A minibinder for the peptide chaperone PqqD

The starting design is a 94-residue minibinder that lays its strands against the strands and loops of bacterial PqqD, the peptide chaperone of pyrroloquinoline quinone biosynthesis. All structures and binding effects here are model predictions, not experimental findings.

Target: MTTPHATPQAIPRLRRGVRCAYDRTRDTDVVLFPEGVLLLNPTASAVLDACDGATSIAAITHTLATEFHGVQATDILDLLTRLAARRVVDLD

Starting design: RENWLVRVFIPREAAEEIRERIRRRLEVEGDADSVAYLELPDGLRVLVYAFRDGDDYVISLFVYREEAERALEFLKRRLDLERIPVSVEFNPVQ

This is the structural model for those sequences.
């Protein structure tokens, strides 16, 4: 059994039972899922907001590069690979 | 400070009643049975995530370690859980 690796062609979507929310106590965005919670920086939050099951990682990366300074495709691929391993997102 | 998740497992037979109590008694964000806040007397707002996965209904509290037991006790009181046989896990957040 292997953990999926994100590729630019993959089309991510949030798994069932996953919700993005704002934690007022820590003044940060989080992603909530059945097994846990992860704190998100603004770039990660924007990536998860874009995981709609219809937009490739390449397209997500292109859009975010216009919004955030220093965004690189490898960082987004690494993030989504880790989130898939945590069962937060599905990759096609 | 160390972040923890307190997970309260609700038996199937109580799940719908507790879901309704969350909707009515907690500060709900969006749909009634997903994300809410539990406000403690000192003004601390604890993020609550409730999710039904098959036969399991799990209420998760996102807390600092030193507040975990206090938050659990307020959740139990706010949702009137004292007569419901729940199980509880305390897990550090990575």
């Amino acid at each position: 059994m292997t953990t999926p690796h994100a590729t630019p062609q993959a089309i991510p979507r949030l798994r069932r039972g996953v919700r993005c929310a704002y934690d007022r106590t820590r003044d940060t965005d989080v992603v909530l899922f059945p097994e846990g919670v992860l704190l998100l920086n603004p770039t990660a939050s924007a990536v998860l907001d874009a995981c709609d099951g219809a937009t490739s990682i390449a397209a997500i990366t292109h859009t975010l590069a216009t919004e955030f300074h220093g965004v690189q495709a490898t960082d987004i691929l690494d993030l989504l690979t880790r989130l898939a391993a945590r069962r937060v997102v599905d990759l096609d | 400070r160390e972040n923890w998740l307190v997970r309260v497992f609700i038996p199937r037979e109580a799940a719908e009643e507790i879901r309704e109590r969350i909707r009515r008694r907690l500060e709900v964000e969006g749909d009634a049975d997903s994300v809410a806040y539990l406000e403690l007397p000192d003004g601390l707002r604890v993020l609550v995530y409730a999710f039904r996965d098959g036969d399991d209904y799990v209420i998760s509290l996102f807390v600092y370690r030193e507040e975990a037991e206090r938050a659990l006790e307020f959740l139990k009181r706010r949702l009137d859980l004292e007569r419901i046989p729940v199980s509880v896990e305390f897990n550090p957040v990575q």

Binder Val35, Leu47 and Tyr49 gather around target Leu32, while binder Leu5, Phe62 and Val93 meet target Val37. Binder Asn3, Phe62, Val63 and Tyr64 surround target Arg26. Each mutant carries substitutions in the binder and is compared with the template, the best design so far, from which it is made.

1. Q: Binder Tyr49 hydrogen-bonds to the backbone of target Gly17 and rests on target Arg19, Leu32 and Phe33. How should Y49V rank against the template?

A: Far below it in predicted binding, so the template stands. The mutant cannot be placed reliably on the target. Valine probably lacks the reach to cover this patch, and it has no hydroxyl to offer.

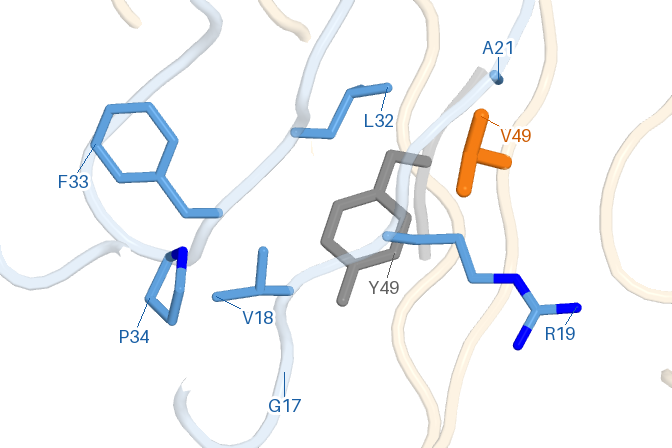
Y49V beside target Gly17, Arg19, Leu32 and Phe33, with the old side chain gray, the new one orange and target residues blue. Here and below, any dashes link polar atoms that lie close in one sampled model; some don't hold up in repeat predictions, and the text doesn't count them.

2. Q: Binder Asp53 grazes target Arg16, and binder Tyr64 lies against target Thr25 and Arg26. Does D53E with Y64K outperform the template?

A: No, it is predicted to underperform and is dropped. Binder Glu53 sits near target Glu35, Lys64 only brushes target Arg26, and Tyr49 shifts its hydrogen bond to the backbone of target Gly36. Charge repulsion and lost ring packing could each contribute.

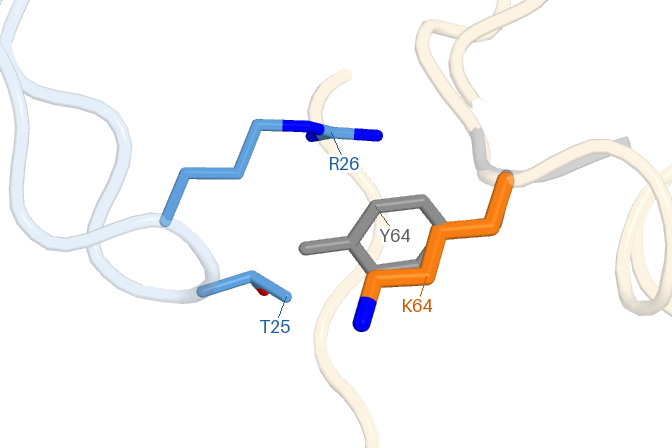
Y64K beside target Thr25 and Arg26.

3. Q: Binder Leu44 just reaches target Thr25, while binder Phe62 nestles among target Asp23, Arg26, Val37 and Leu39. With L44Y and F62Y, would the binder hold on more firmly?

A: No, less firmly in the model, and neither is kept. Tyr44 settles on target Thr25 and Tyr62 keeps the old ring's neighbors, but binder Tyr49 leaves target Arg19. A hydroxyl may be costly in the partly nonpolar site of position 62, though this pair cannot establish that.

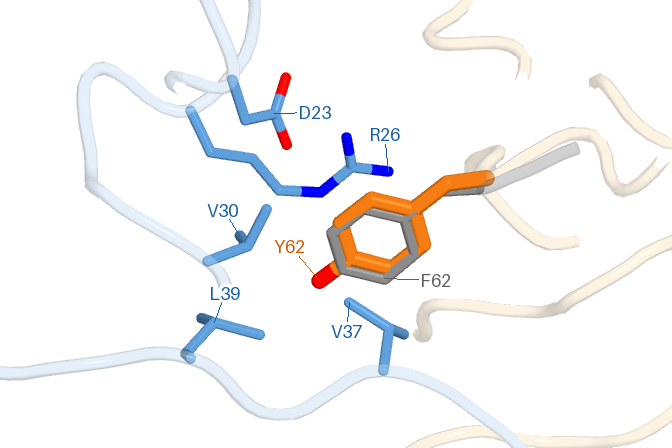
F62Y among target Asp23, Arg26, Val30, Val37 and Leu39.

4. Q: Binder Gly30, in a loop, has no lasting target contact, and Leu44 skims target Thr25. What do G30Q and L44Y together do to affinity?

A: They raise predicted affinity, and this mutant becomes the template. Gln30 hydrogen-bonds to the backbone of target Cys20, while Tyr44 finds no consistent partner. Target Arg19 trades a hydrogen bond with binder Ser34 for a salt bridge with binder Asp33, and binder Tyr37 bonds to the backbone of target Arg24. Better anchoring of the loop is a plausible cause, but the credit belongs to the pair.

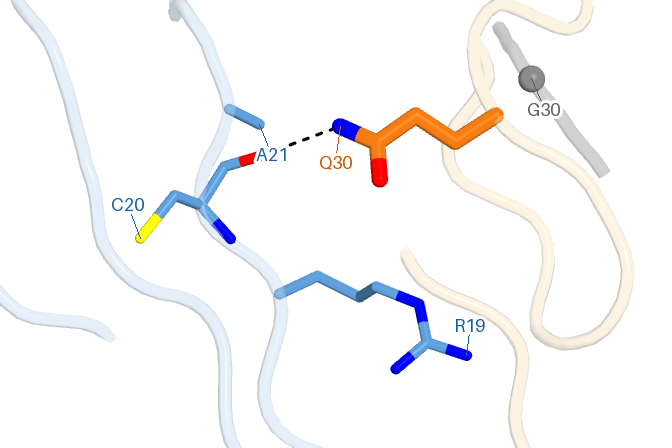
G30Q beside target Arg19, Cys20 and Ala21.

5. Q: Binder Asn3, on the first strand, hydrogen-bonds to target Arg26. Is N3H an upgrade?

A: No, it is a predicted downgrade, so Asn3 stays. Histidine keeps the bond and leans on target Arg26, but that arginine loses its bond to the backbone of binder Val63. Binder Val35 and Leu47 also lose some packing. The larger ring may nudge the arginine out of position.

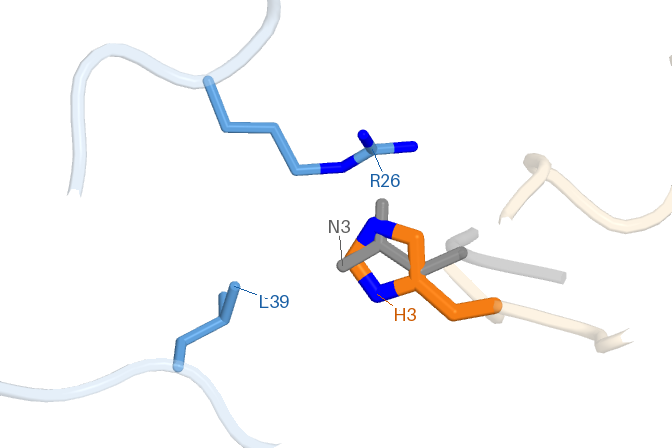
N3H beside target Arg26 and Leu39.

6. Q: Binder Phe62 contacts target Arg26, Val37 and Leu39, and the backbone of binder Val63 hydrogen-bonds to that same arginine. Is F62D with V63Y likely to hurt the interaction?

A: Yes, it is expected to hurt badly, and both are discarded. No dependable bound arrangement emerges. Putting a charge against nonpolar side chains is a likely problem, although V63Y could also contribute.

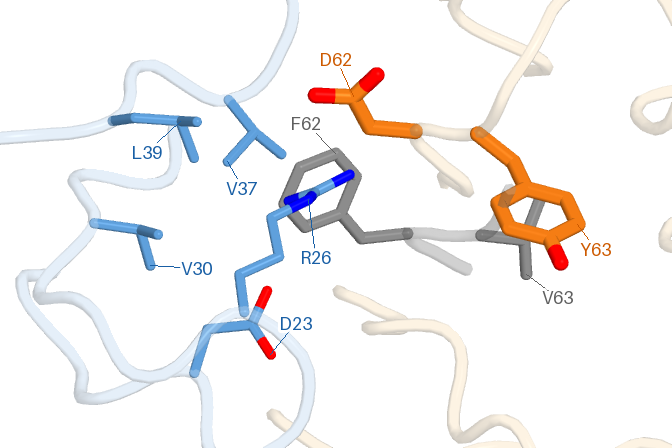
F62D and V63Y near target Asp23, Arg26, Val37 and Leu39.

7. Q: F62R alone replaces the fourth-strand ring that rests on target Arg26, Val37 and Leu39. Where should this mutant rank?

A: Far below the template in computed binding, so Phe62 remains. The model settles on no trustworthy complex. Arginine presumably suits the nonpolar patch poorly and brings positive charge close to target Arg26.

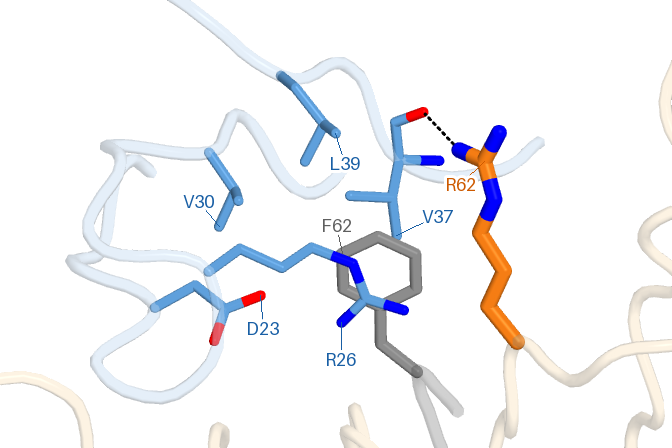
F62R among target Asp23, Arg26, Val37 and Leu39.

8. Q: Neither binder Arg1, at the chain's start, nor Pro92, on its fifth strand, touches the target consistently. Does R1E with P92V outperform the template?

A: No, it underperforms in the prediction and is set aside. Neither new residue engages the target, and the contacts do not explain the loss.

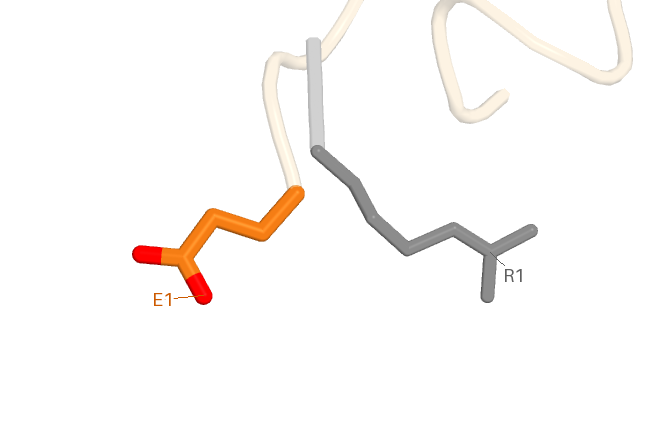
R1E, with no target residue near enough to draw.

9. Q: Suppose F62D alone replaces the binder's ring against target Arg26, Val37 and Leu39. Would the binder hold on more firmly?

A: No, it is predicted to hold far less firmly, and the template is unchanged. No reliable placement is found, so F62D does severe damage without V63Y. Since both charges fare badly here, the site probably needs a large nonpolar surface.

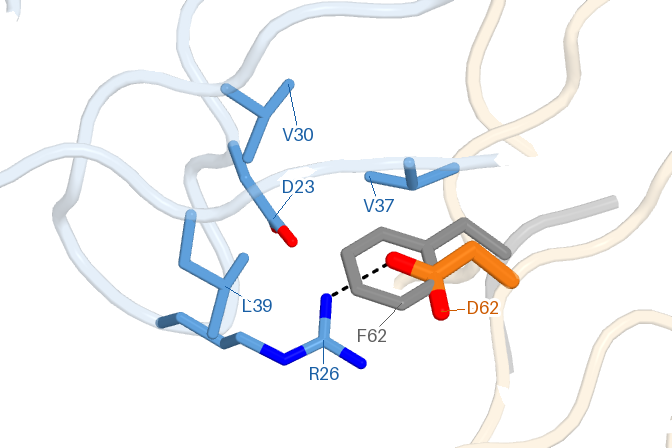
F62D among target Asp23, Arg26, Val37 and Leu39.

10. Q: Binder Glu29 sits in a loop without a regular partner on the target. What does E29L do to affinity?

A: It raises modelled affinity and joins the template. Leu29 makes no lasting contact either, and binder Asp33 stops packing against target Arg19. The contacts offer no explanation, though the loop's preferred shape might change.

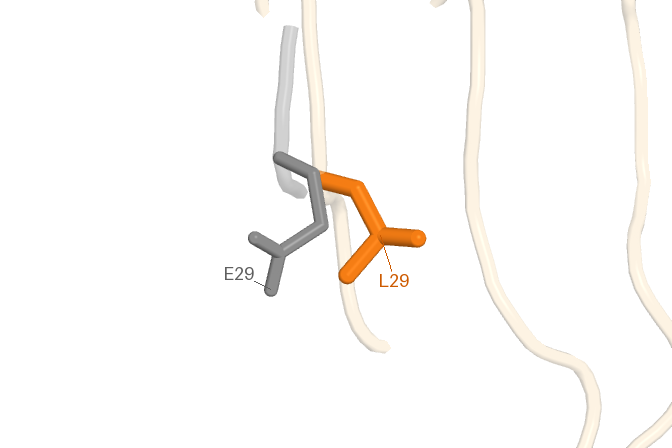
E29L, with no target residue close enough to show.

11. Q: Binder Tyr37, on the second strand, lies along target Arg24 and hydrogen-bonds to its backbone and to target Asp23. Is Y37I an upgrade?

A: No, it is a computed downgrade, so Tyr37 stays. Isoleucine makes no sustained contact, and binder Leu47 loses target Asp23. Tyrosine's length and hydroxyl seem to let it reach this edge of the site.

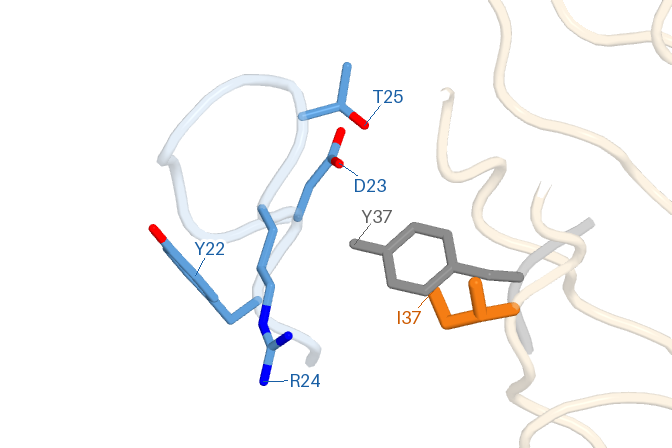
Y37I beside target Tyr22, Asp23, Arg24 and Thr25.

12. Q: Binder Gln30 bonds to the backbone of target Cys20, and Tyr44 now rests on target Thr25. Is reverting both, with Q30G and Y44L, likely to hurt?

A: Yes, predicted binding weakens, so Gln30 and Tyr44 are retained. The bond to target Cys20 vanishes and Leu44 hardly reaches target Thr25. Contacts gained elsewhere, including binder Ser34 with target Arg19, apparently do not compensate. This supports the pair again without separating its members.

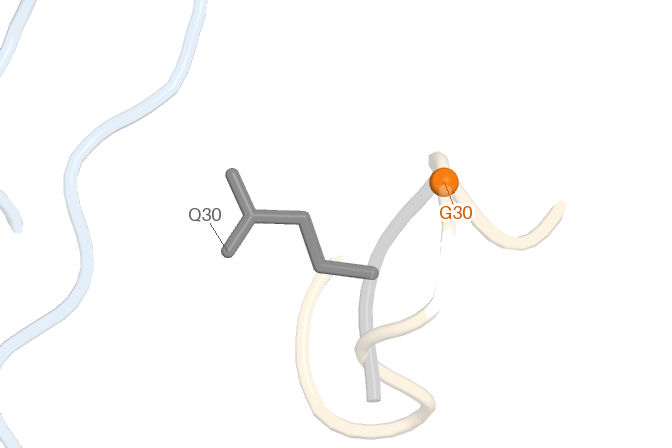
Q30G, with the old binder overlaid on the new pose and no target residue near enough to draw.

13. Q: Binder Tyr37 engages target Asp23 and Arg24, while Tyr64 covers target Thr25 and Arg26. How should Y37N with Y64W rank?

A: Below the template in modelled binding, and neither is adopted. Trp64 keeps the same partners, but Asn37 loses hold of the target. Given Y37I, lost reach at position 37 is the likelier cause, though tryptophan's own effect is unknown.

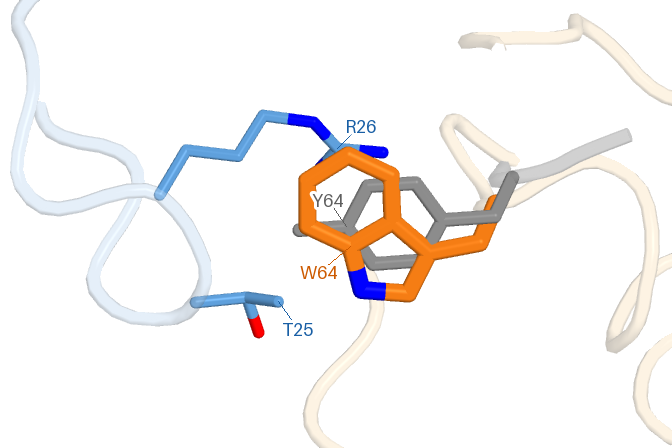
Y64W beside target Thr25 and Arg26.

14. Q: Binder Tyr49 bonds to the backbone of target Gly17 and contacts target Arg19, Leu32 and Phe33. Does Y49F, which removes only the hydroxyl, outperform the template?

A: No, it is expected to underperform, so Tyr49 remains. Phe49 keeps only target Leu32. Binder Phe51 gains target Phe33, but binder Val35 and Leu47 lose some packing. Alongside the larger loss with valine, this suggests that the ring fills the site and the hydroxyl positions it.

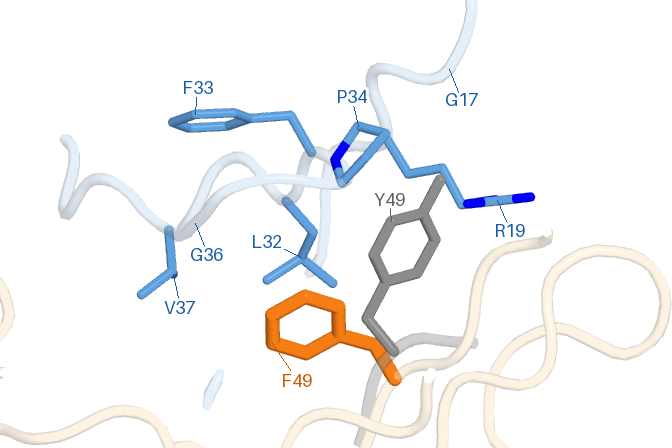
Y49F among target Gly17, Arg19, Leu32 and Phe33.

15. Q: On the binder's third strand, Tyr44 meets target Thr25, and Leu47 meets target Asp23 and Leu32. With Y44F and L47F, would the binder hold on more firmly?

A: No, far less firmly by prediction, and both are dropped. Phe44 still meets target Thr25, while Phe47 contacts target Ala21 and Leu32. Target Arg19 parts from binder Tyr49 and bonds to binder Ser34. A ring at position 47 may crowd the center of the interface, but its effect is not isolated.

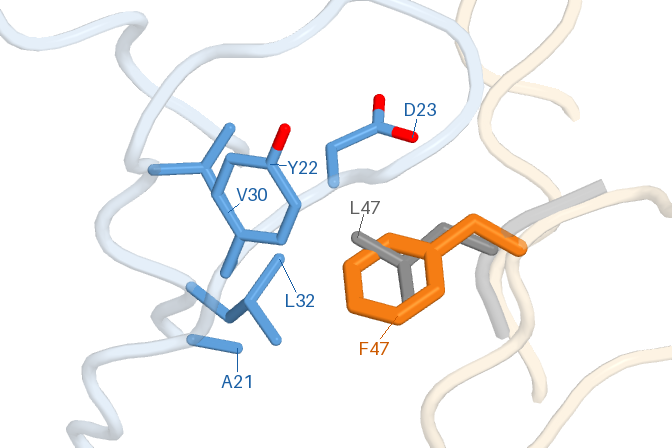
L47F beside target Ala21, Asp23, Val30 and Leu32.

16. Q: Binder Arg45 makes a backbone hydrogen bond to target Thr25 and lies near the likewise positive target Arg24, while Tyr64 rests on target Thr25 and Arg26. What do R45Q and Y64F do to affinity?

A: They raise predicted affinity, and both enter the template. Gln45 keeps the backbone bond and now hydrogen-bonds to and lies against target Arg24, whose backbone loses its bond to binder Tyr37. Phe64 retains the old ring's partners. Exchanging repulsion for a hydrogen bond is a plausible reason, although Y64F may share the credit.

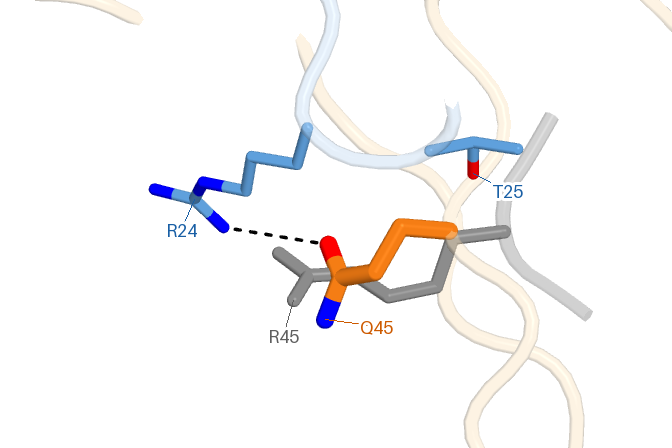
R45Q beside target Arg24 and Thr25.

The best design overall carries E29L, G30Q, L44Y, R45Q and Y64F. It is predicted to bind far better than the start, with a confidently modelled interface.

Final design: RENWLVRVFIPREAAEEIRERIRRRLEVLQDADSVAYLELPDGYQVLVYAFRDGDDYVISLFVFREEAERALEFLKRRLDLERIPVSVEFNPVQ

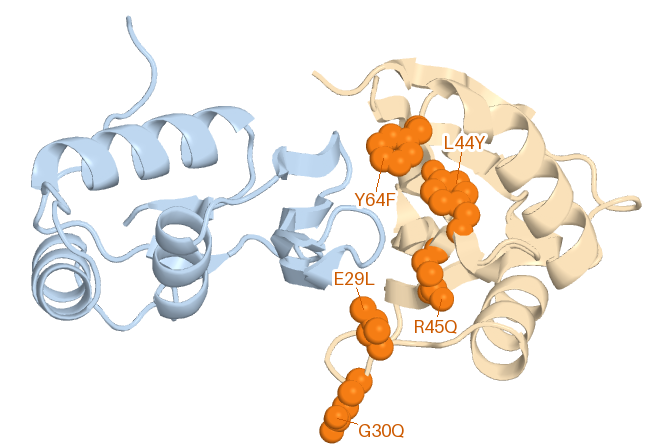
The final complex, with the target pale blue, the binder pale orange and side chains that differ from the start as orange spheres.

What does PqqD want from a binder? The predictions favor a nonpolar ring at binder position 62, against target Val37 and Leu39, and tyrosine at 49, covering target Leu32 while bonding to the backbone of target Gly17. They also favor tyrosine at 37, reaching target Arg24, and a compact asparagine at 3, beside target Arg26. Leucine is preferred to glutamate at 29, for reasons the contacts leave open.

Paired substitutions suggest, less certainly, leucine at binder position 47, an aromatic ring at 64, a neutral polar side chain at 45, and Gln30 together with Tyr44, although Gln30's hydrogen bond does not persist in the final model. The predictions argue against charge at 62 and against shortening the tyrosine at 37 or 49. Extra bulk at 47 and like charges facing target Arg24, Arg26 or Glu35 are probably also best avoided.